The target is an XRE family transcriptional regulator from Methylobacterium, possibly just one domain of it.

Target sequence: MITLTRPVFTPQDLQEVLRVRIEEAGSARVAAAALSVSAAYMLDVRHGRRPASRRLLAALGLELAIVPVEPMEGARHVA

Starting nanobody, numbered sequentially along the chain: DVQLVESGGGLVQPGGSLRLSCAASESIFILFTMAWYRQGPGEQRELVAVISGSGSADYADSVKGRFTISRDNAKNMVYLLMSNLRPEDTAVYYCNRYKRRPWGQGTQVTVSS

Predicted structure:
């Protein structure tokens, strides 16, 4: 059995993180600049219209993971 | 269900130390900037310390050199180590995501001789 020692996050979790970053920065423009992406792209990811690139994930300290189907709880791909 | 529970407060003498704990119910909080705030008797709530998801910390001038904010992301915990406590540090201390509600109950710290 593979035991995951680090948390795994869903695409919905990523969307919430971006929402929070925009709130903390005061605007999507400022938040996106801090992550070196365009505001339009950041908003598309925040709203689930586009998947996050590897570069965006790395800027947030994240990477894509392949996880087993079992267990179902909390084990998800980050798109 | 996003909950934050503060603990570790109490009565201490001037010059004493306490460590406050903040337990988050969800691991997503390891990605957020977290903060400790306090509200003393008759005072407005003030920011005490912040810590980024990566562990970079900053402090209010009134507590620099005496307080240390830290986090243990494996345990989903944020801490505030308070040293050399003074009567003016008496307050209810609250943990929250930086610039966000909701507020928990807080934990009372009372510094008196």
């Amino acid at each position: 059995m593979i035991t995951l020692t680090r948390p795994v996050f869903t695409p919905q979790d990523l969307q919430e993180v971006l929402r929070v970053r925009i709130e903390e920065a005061g605007s999507a423009r400022v938040a996106a600049a801090a992550l070196s992406v365009s505001a339009a792209y950041m908003l598309d990811v925040r709203h689930g219209r586009r998947p996050a690139s590897r570069r965006l994930l790395a800027a947030l300290g994240l990477e894509l993971a392949i996880v087993p189907v079992e267990p179902m709880e909390g084990a998800r791909h980050v798109a | 269900d996003v909950q934050l529970v503060e603990s570790g407060g109490g009565l201490v003498q001037p010059g004493g130390s306490l460590r406050l704990s903040c337990a988050a119910s969800e691991s997503i909080f390891i990605l957020f900037t977290m903060a400790w705030y306090r509200q003393g008797p008759g005072e407005q709530r003030e920011l005490v310390a912040v810590i980024s998801g990566s562990g970079s910390a900053d402090y209010a001038d009134s507590v620099k050199g005496r307080f240390t904010i830290s986090r243990d992301n494996a345990k989903n915990m944020v801490y505030l180590l308070m040293s050399n406590l003074r009567p003016e540090d008496t307050a209810v201390y609250y943990c929250n995501r930086y610039k966000r509600r909701p507020w928990g109950q807080g934990t009372q710290v009372t510094v008196s001789s």

All structures and binding effects described here are computed predictions, not measurements.

## Candidate 1: R97S and R100T

What happens when two arginines in the binder's CDR3 become small polar residues?

Result: The candidate ranks worse than the starting design. R97 lay against the target's V20 and formed a salt bridge with its E23. Both arginines also sat near the target's like-charged R19, but easing that repulsion apparently does not compensate. No reliable bound structure emerges.

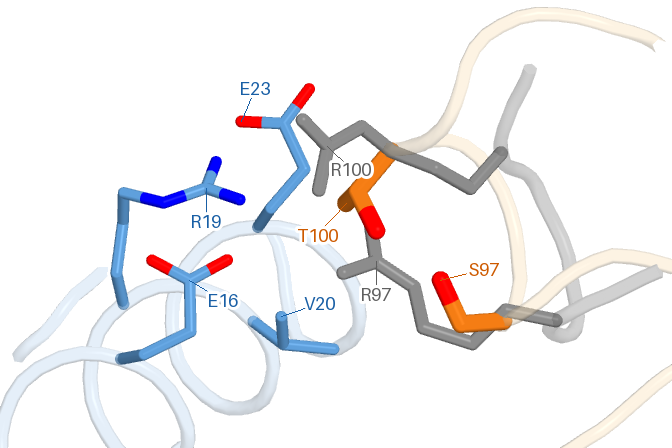
R97S and R100T near the target's R19, V20 and E23, with old side chains gray, new ones orange and target residues blue. The close-ups each come from a single predicted structure, whose polar contacts are dashed; a bond that most other predictions lack is treated as absent in the text.

## Candidate 2: L31F and R97F

How does the binder fare with phenylalanine in both CDR1 and CDR3?

Result: The predicted effect is negative. L31 nestled among the target's hydrophobic F9, V17 and L62, where a rigid ring may fit poorly, and F97 cannot form a salt bridge. The binder's placement is uncertain, and either mutation could be responsible.

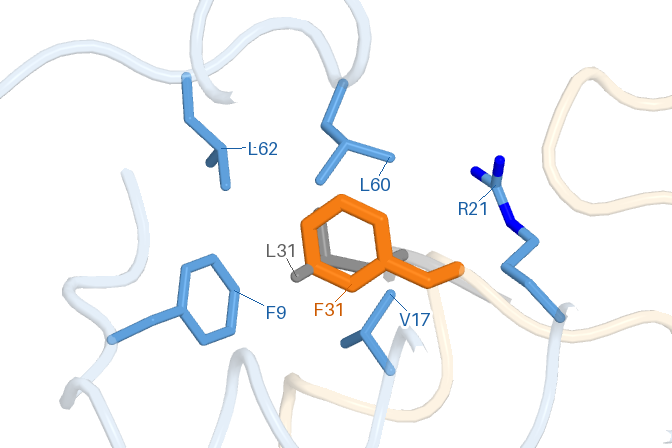
L31F beside the target's F9, V17 and L62.

## Candidate 3: F32L and R101G

What if leucine replaces a CDR1 ring and glycine a CDR3 arginine?

Result: This pair is predicted to be deleterious. F32 covered the target's V17 and V20, while R101 had no lasting contact. Leucine may cover those valines less well, or glycine may loosen the loop, but the modelled complex is too uncertain to tell.

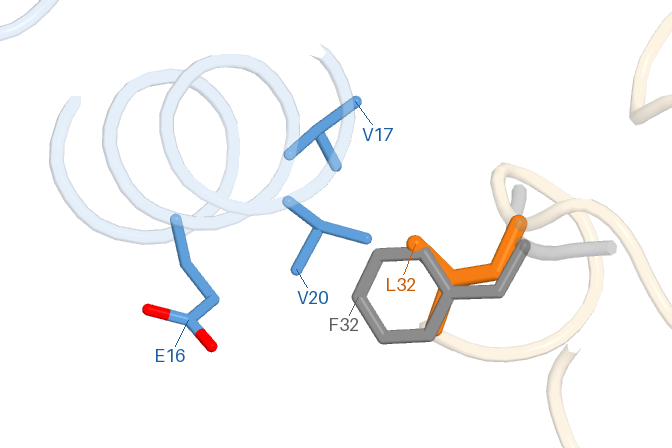
F32L with the target's E16, V17 and V20.

## Candidate 4: S27T and F32N

How do threonine and asparagine do in CDR1?

Result: The candidate ranks worse, with no dependable binding position. S27 touched the target's P7, and threonine adds only a methyl group. The more drastic change, and the likelier cause, is putting a polar amide where F32 met the two valines.

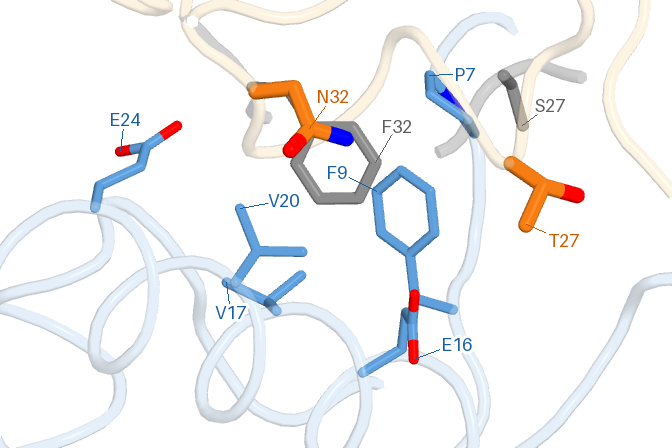
F32N and S27T laid onto the earlier design's pose, near the target's P7, F9, V17 and V20.

## Candidate 5: I28G and I30N

What follows from replacing both CDR1 isoleucines?

Result: The binder is predicted to bind more weakly. I28 rested against the target's F9, D13, E16 and V17, and I30 against its P7 and F9. Glycine and asparagine offer little hydrophobic surface, which may explain why the model finds no convincing arrangement.

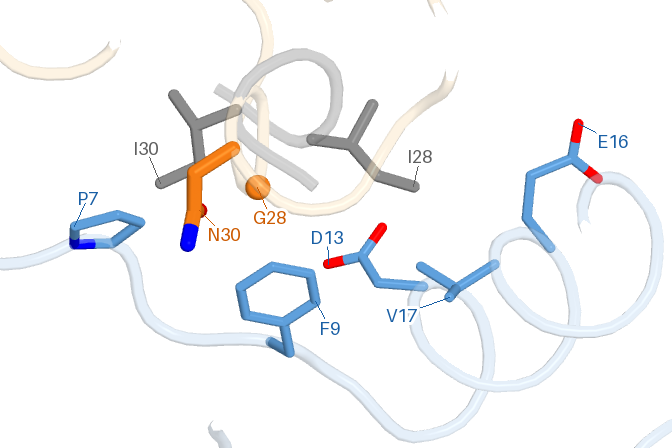
I28G and I30N with the target's P7, F9, D13, E16 and V17.

## Candidate 6: S27T and Y98R

What does threonine in CDR1 do alongside an arginine in CDR3?

Result: The candidate ranks far better and becomes the current lead, carrying both mutations forward. T27 reaches the target's F9 as well as P7. Where Y98 only grazed the target's E24, R98 lies against it. The binder's R97 gains a salt bridge with E24, and its K99 settles against E23 and E24. Extra positive charge plausibly suits these glutamates, though neither mutation is tested alone.

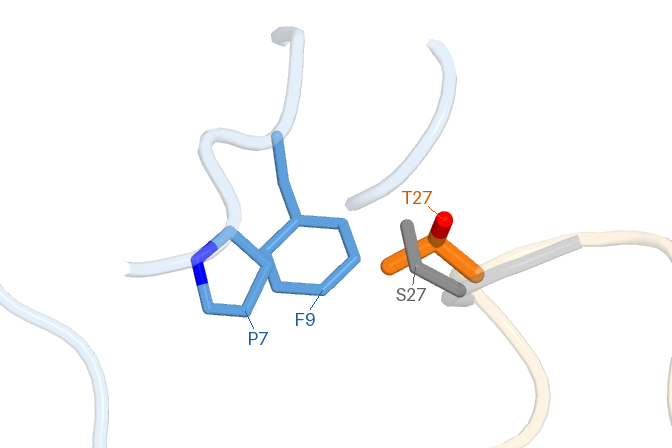
S27T beside the target's P7 and F9.

## Candidate 7: F32Y and S52T

How do an added hydroxyl in CDR1 and an added methyl in CDR2 compare with the current lead?

Result: The predicted effect is strongly negative. Y32 still covers the target's V17 and V20, and position 52 has no stable contact before or after. The binder's L31 loses the target's L62, and its D1 comes near the like-charged E16. These modest shifts do not fully explain so large a drop.

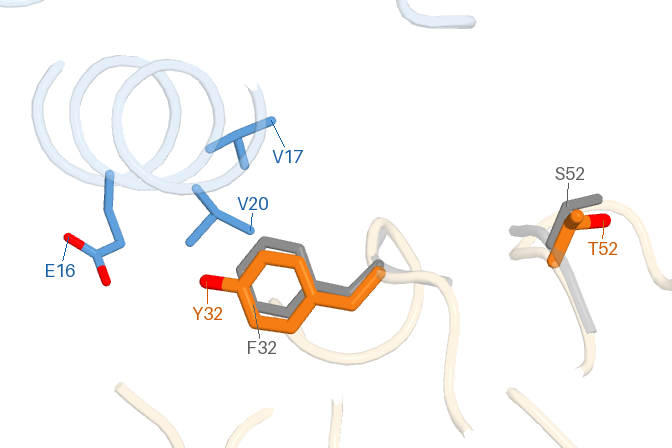
F32Y and S52T, with the target's E16, V17 and V20.

## Candidate 8: G53D and R100G

What happens when CDR2 gains an aspartate and CDR3 loses an arginine?

Result: The pair is predicted to be beneficial, and both mutations enter the current lead. Unlike G53, D53 engages the target, forming a salt bridge with R21. Position 100 has no persistent contact as either residue. The binder's R98 gains a backbone hydrogen bond to the target's E24, while T27 eases away from P7 and F9. The new charge pair is a likely contributor, although R100G may also help.

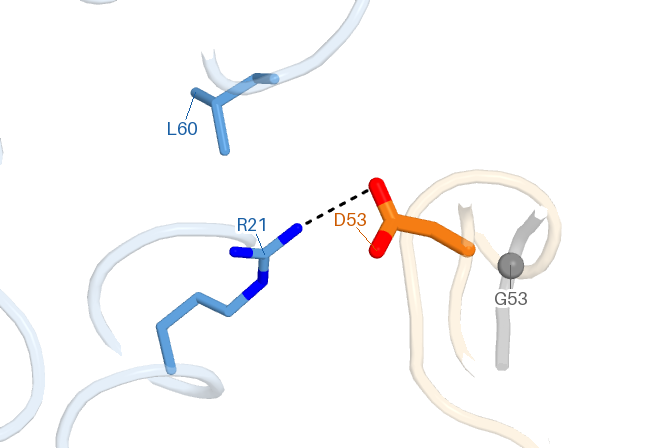
G53D with the target's R21 and L60.

## Candidate 9: I28W and I30V

What if one CDR1 isoleucine grows and the other shrinks?

Result: The candidate ranks far worse. W28 reaches the target's F9 and V20 but leaves D13, and V30 only brushes P7 and F9. The binder's L31 and F32 pick up the target's R21, while D53 loses its salt bridge and R98 its hold on E24. The bulky ring may shift the binder away from its polar partners.

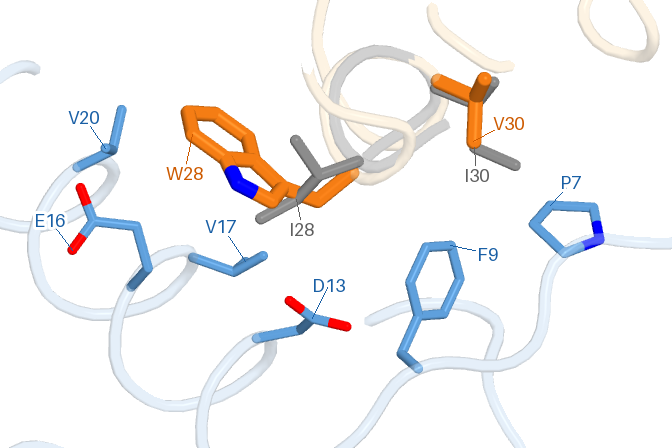
I28W and I30V with the target's P7, F9, D13, E16, V17 and V20.

## Candidate 10: I28W and D53N

How does the same tryptophan fare with a neutral amide in CDR2?

Result: Binding is predicted to be much weaker. W28 keeps the isoleucine's contacts and adds the target's F9 and V20, but uncharged N53 lets go of R21. The binder's R98 again leaves E24, and its K99 loses a hydrogen bond to the backbone of E23. In both tryptophan candidates, wider local contact comes with losses elsewhere.

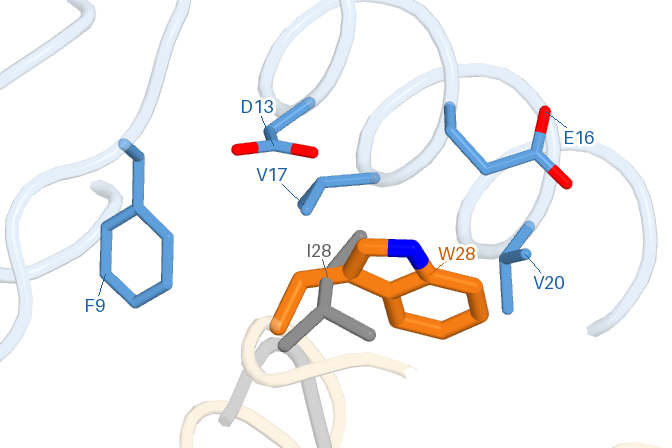
I28W among the target's F9, D13, E16, V17 and V20.

## Candidate 11: D53S and K99G

What comes of removing one charge each from CDR2 and CDR3?

Result: These mutations are predicted to be strongly deleterious. S53 scarcely reaches the target's R21. K99 lay along the target's E23 and E24 and hydrogen-bonded to the E23 backbone, whereas G99 only skims E23. The binder's R97 and R98 also lose their polar links to E24, so both charged patches appear weakened.

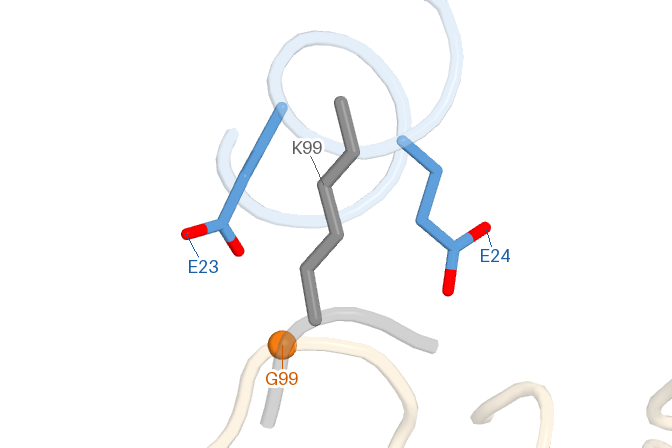
K99G beside the target's E23 and E24.

## Candidate 12: T27S and K99G

What if that glycine is paired with a return to serine in CDR1?

Result: This candidate also ranks far worse. S27 sits closer to the target's P7 and F9 than T27 did, and the binder's T33 gains a backbone hydrogen bond to E24. Yet G99 again makes little contact, and R97 and R98 lose E24. The repeated pattern suggests that K99 steadies its CDR3 neighbours.

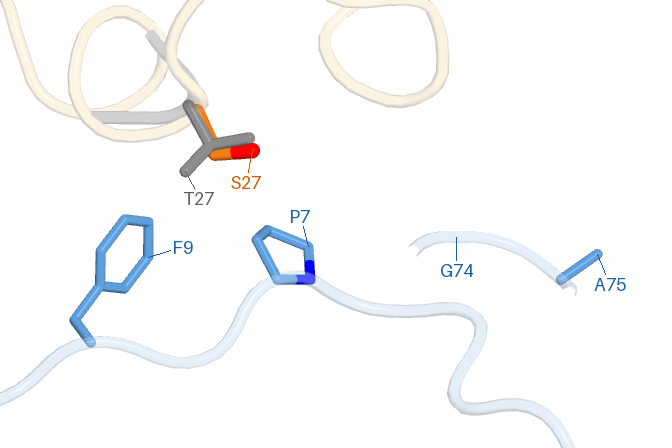
T27S with the target's P7 and F9.

## Candidate 13: I28Y and F32K

How does CDR1 respond to a tyrosine and a lysine?

Result: The predicted effect is large and negative, and the binder cannot be placed reliably. Tyrosine may crowd the spot I28 filled by the target's D13, E16 and V17. Lysine brings a charge to where F32 met V17 and V20, which would be costly to bury.

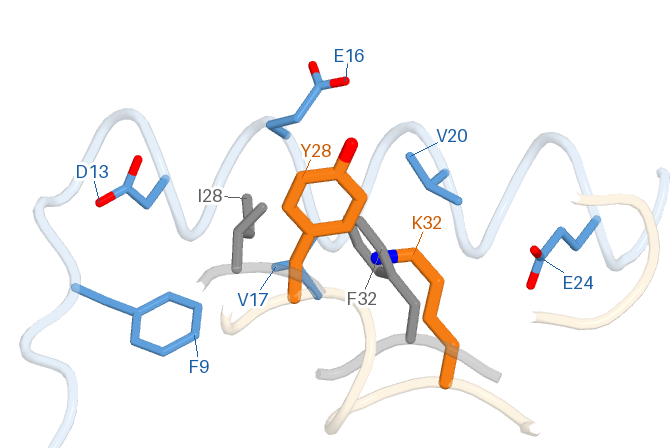
I28Y and F32K near the target's D13, E16, V17 and V20.

## Candidate 14: L31Y and R97I

What do tyrosine in CDR1 and isoleucine in CDR3 bring?

Result: The candidate is predicted to bind much more weakly. Y31 keeps the target's F9 and V17, trades L62 for L60, and hydrogen-bonds to L60 and R21, but the binder's I30 loses P7 and F9. I97 retains the target's V20 and avoids repelling R19, yet gives up salt bridges with E23 and E24. Those losses seem to outweigh the new bonds.

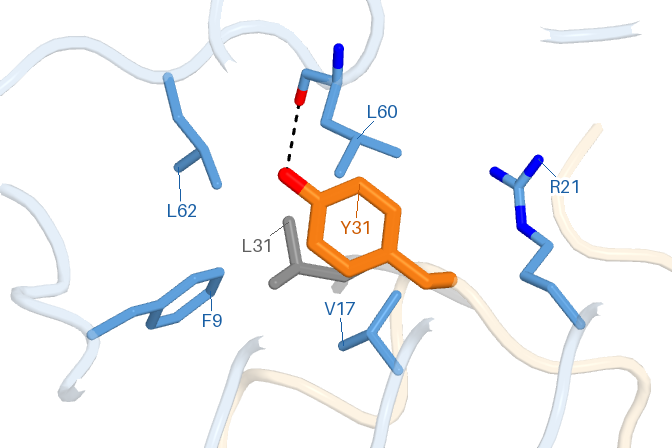
L31Y with the target's F9, V17, R21, L60 and L62.

## Candidate 15: I28A and F32Y

What happens with alanine and tyrosine together in CDR1?

Result: The candidate ranks far worse. A28 touches only the target's F9, giving up D13, E16 and V17, while Y32 stays on the valines. The binder's R97 leaves the target's V20 and E23 and pairs with E16. The smaller side chain may let the interface slip, though F32Y could contribute too.

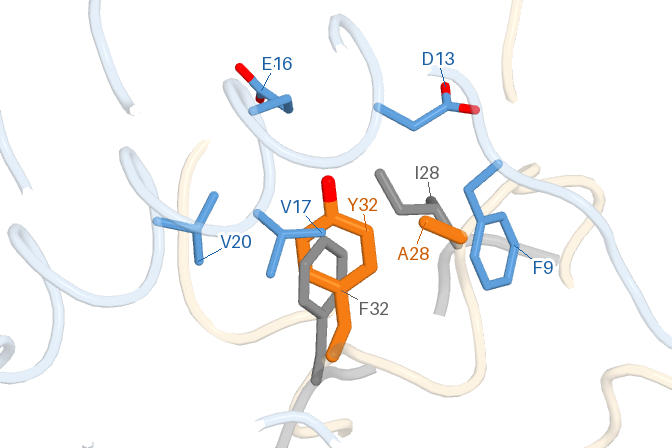
I28A and F32Y with the target's F9, D13, E16, V17 and V20.

## Candidate 16: F32P and R98K

How do proline in CDR1 and lysine in CDR3 perform?

Result: The pair is predicted to be highly deleterious, leaving no trustworthy complex. Lysine preserves the charge R98 held beside the target's E24. Proline removes the aromatic ring from V17 and V20 and constrains the backbone, making it the likelier cause.

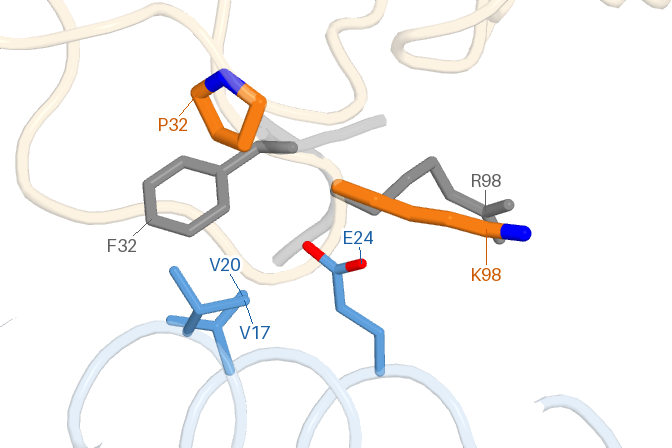
F32P and R98K laid onto the earlier design's pose, with the target's V17, V20 and E24.

## Candidate 17: L31S and F32S

What if two adjacent CDR1 residues become serine?

Result: The predicted effect is strongly negative, and the binding position is unresolved. L31 and F32 together covered the target's F9, V17, V20 and L62. Two small polar side chains probably leave that hydrophobic patch poorly filled.

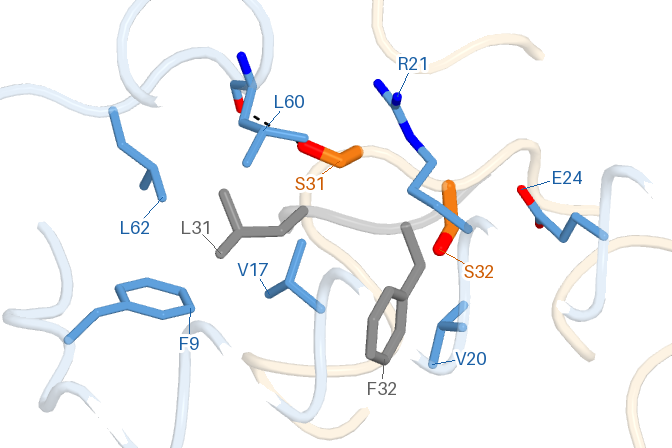
L31S and F32S near the target's F9, V17, V20 and L62.

## What the target wants

The best design is candidate 8, carrying S27T, G53D, Y98R and R100G. It ranks far better than the start, with moderate confidence in its predicted interface.

Final sequence: DVQLVESGGGLVQPGGSLRLSCAASETIFILFTMAWYRQGPGEQRELVAVISDSGSADYADSVKGRFTISRDNAKNMVYLLMSNLRPEDTAVYYCNRRKGRPWGQGTQVTVSS

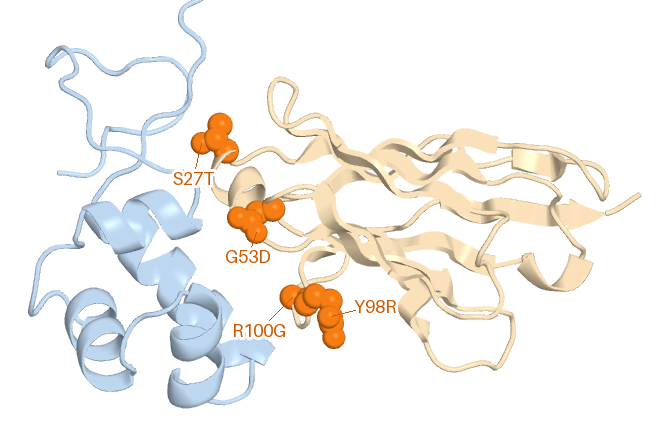
The final complex, with the target pale blue, the binder pale orange and side chains that differ from the start as orange spheres.

The predictions favor closely fitted hydrophobic side chains in the binder's CDR1: I28, I30, L31 and F32, covering the target's P7, F9, V17, V20 and L62. They also favor complementary charges, with the binder's D53 facing the target's R21, and its R97, R98 and K99 along the target's E23 and E24.

Because mutations came in pairs, individual roles remain inferences. Still, the predictions argue against shrinking, enlarging or adding polarity to those four CDR1 residues, and against removing the charges at binder positions 53, 97 and 99, even when new contacts appear elsewhere.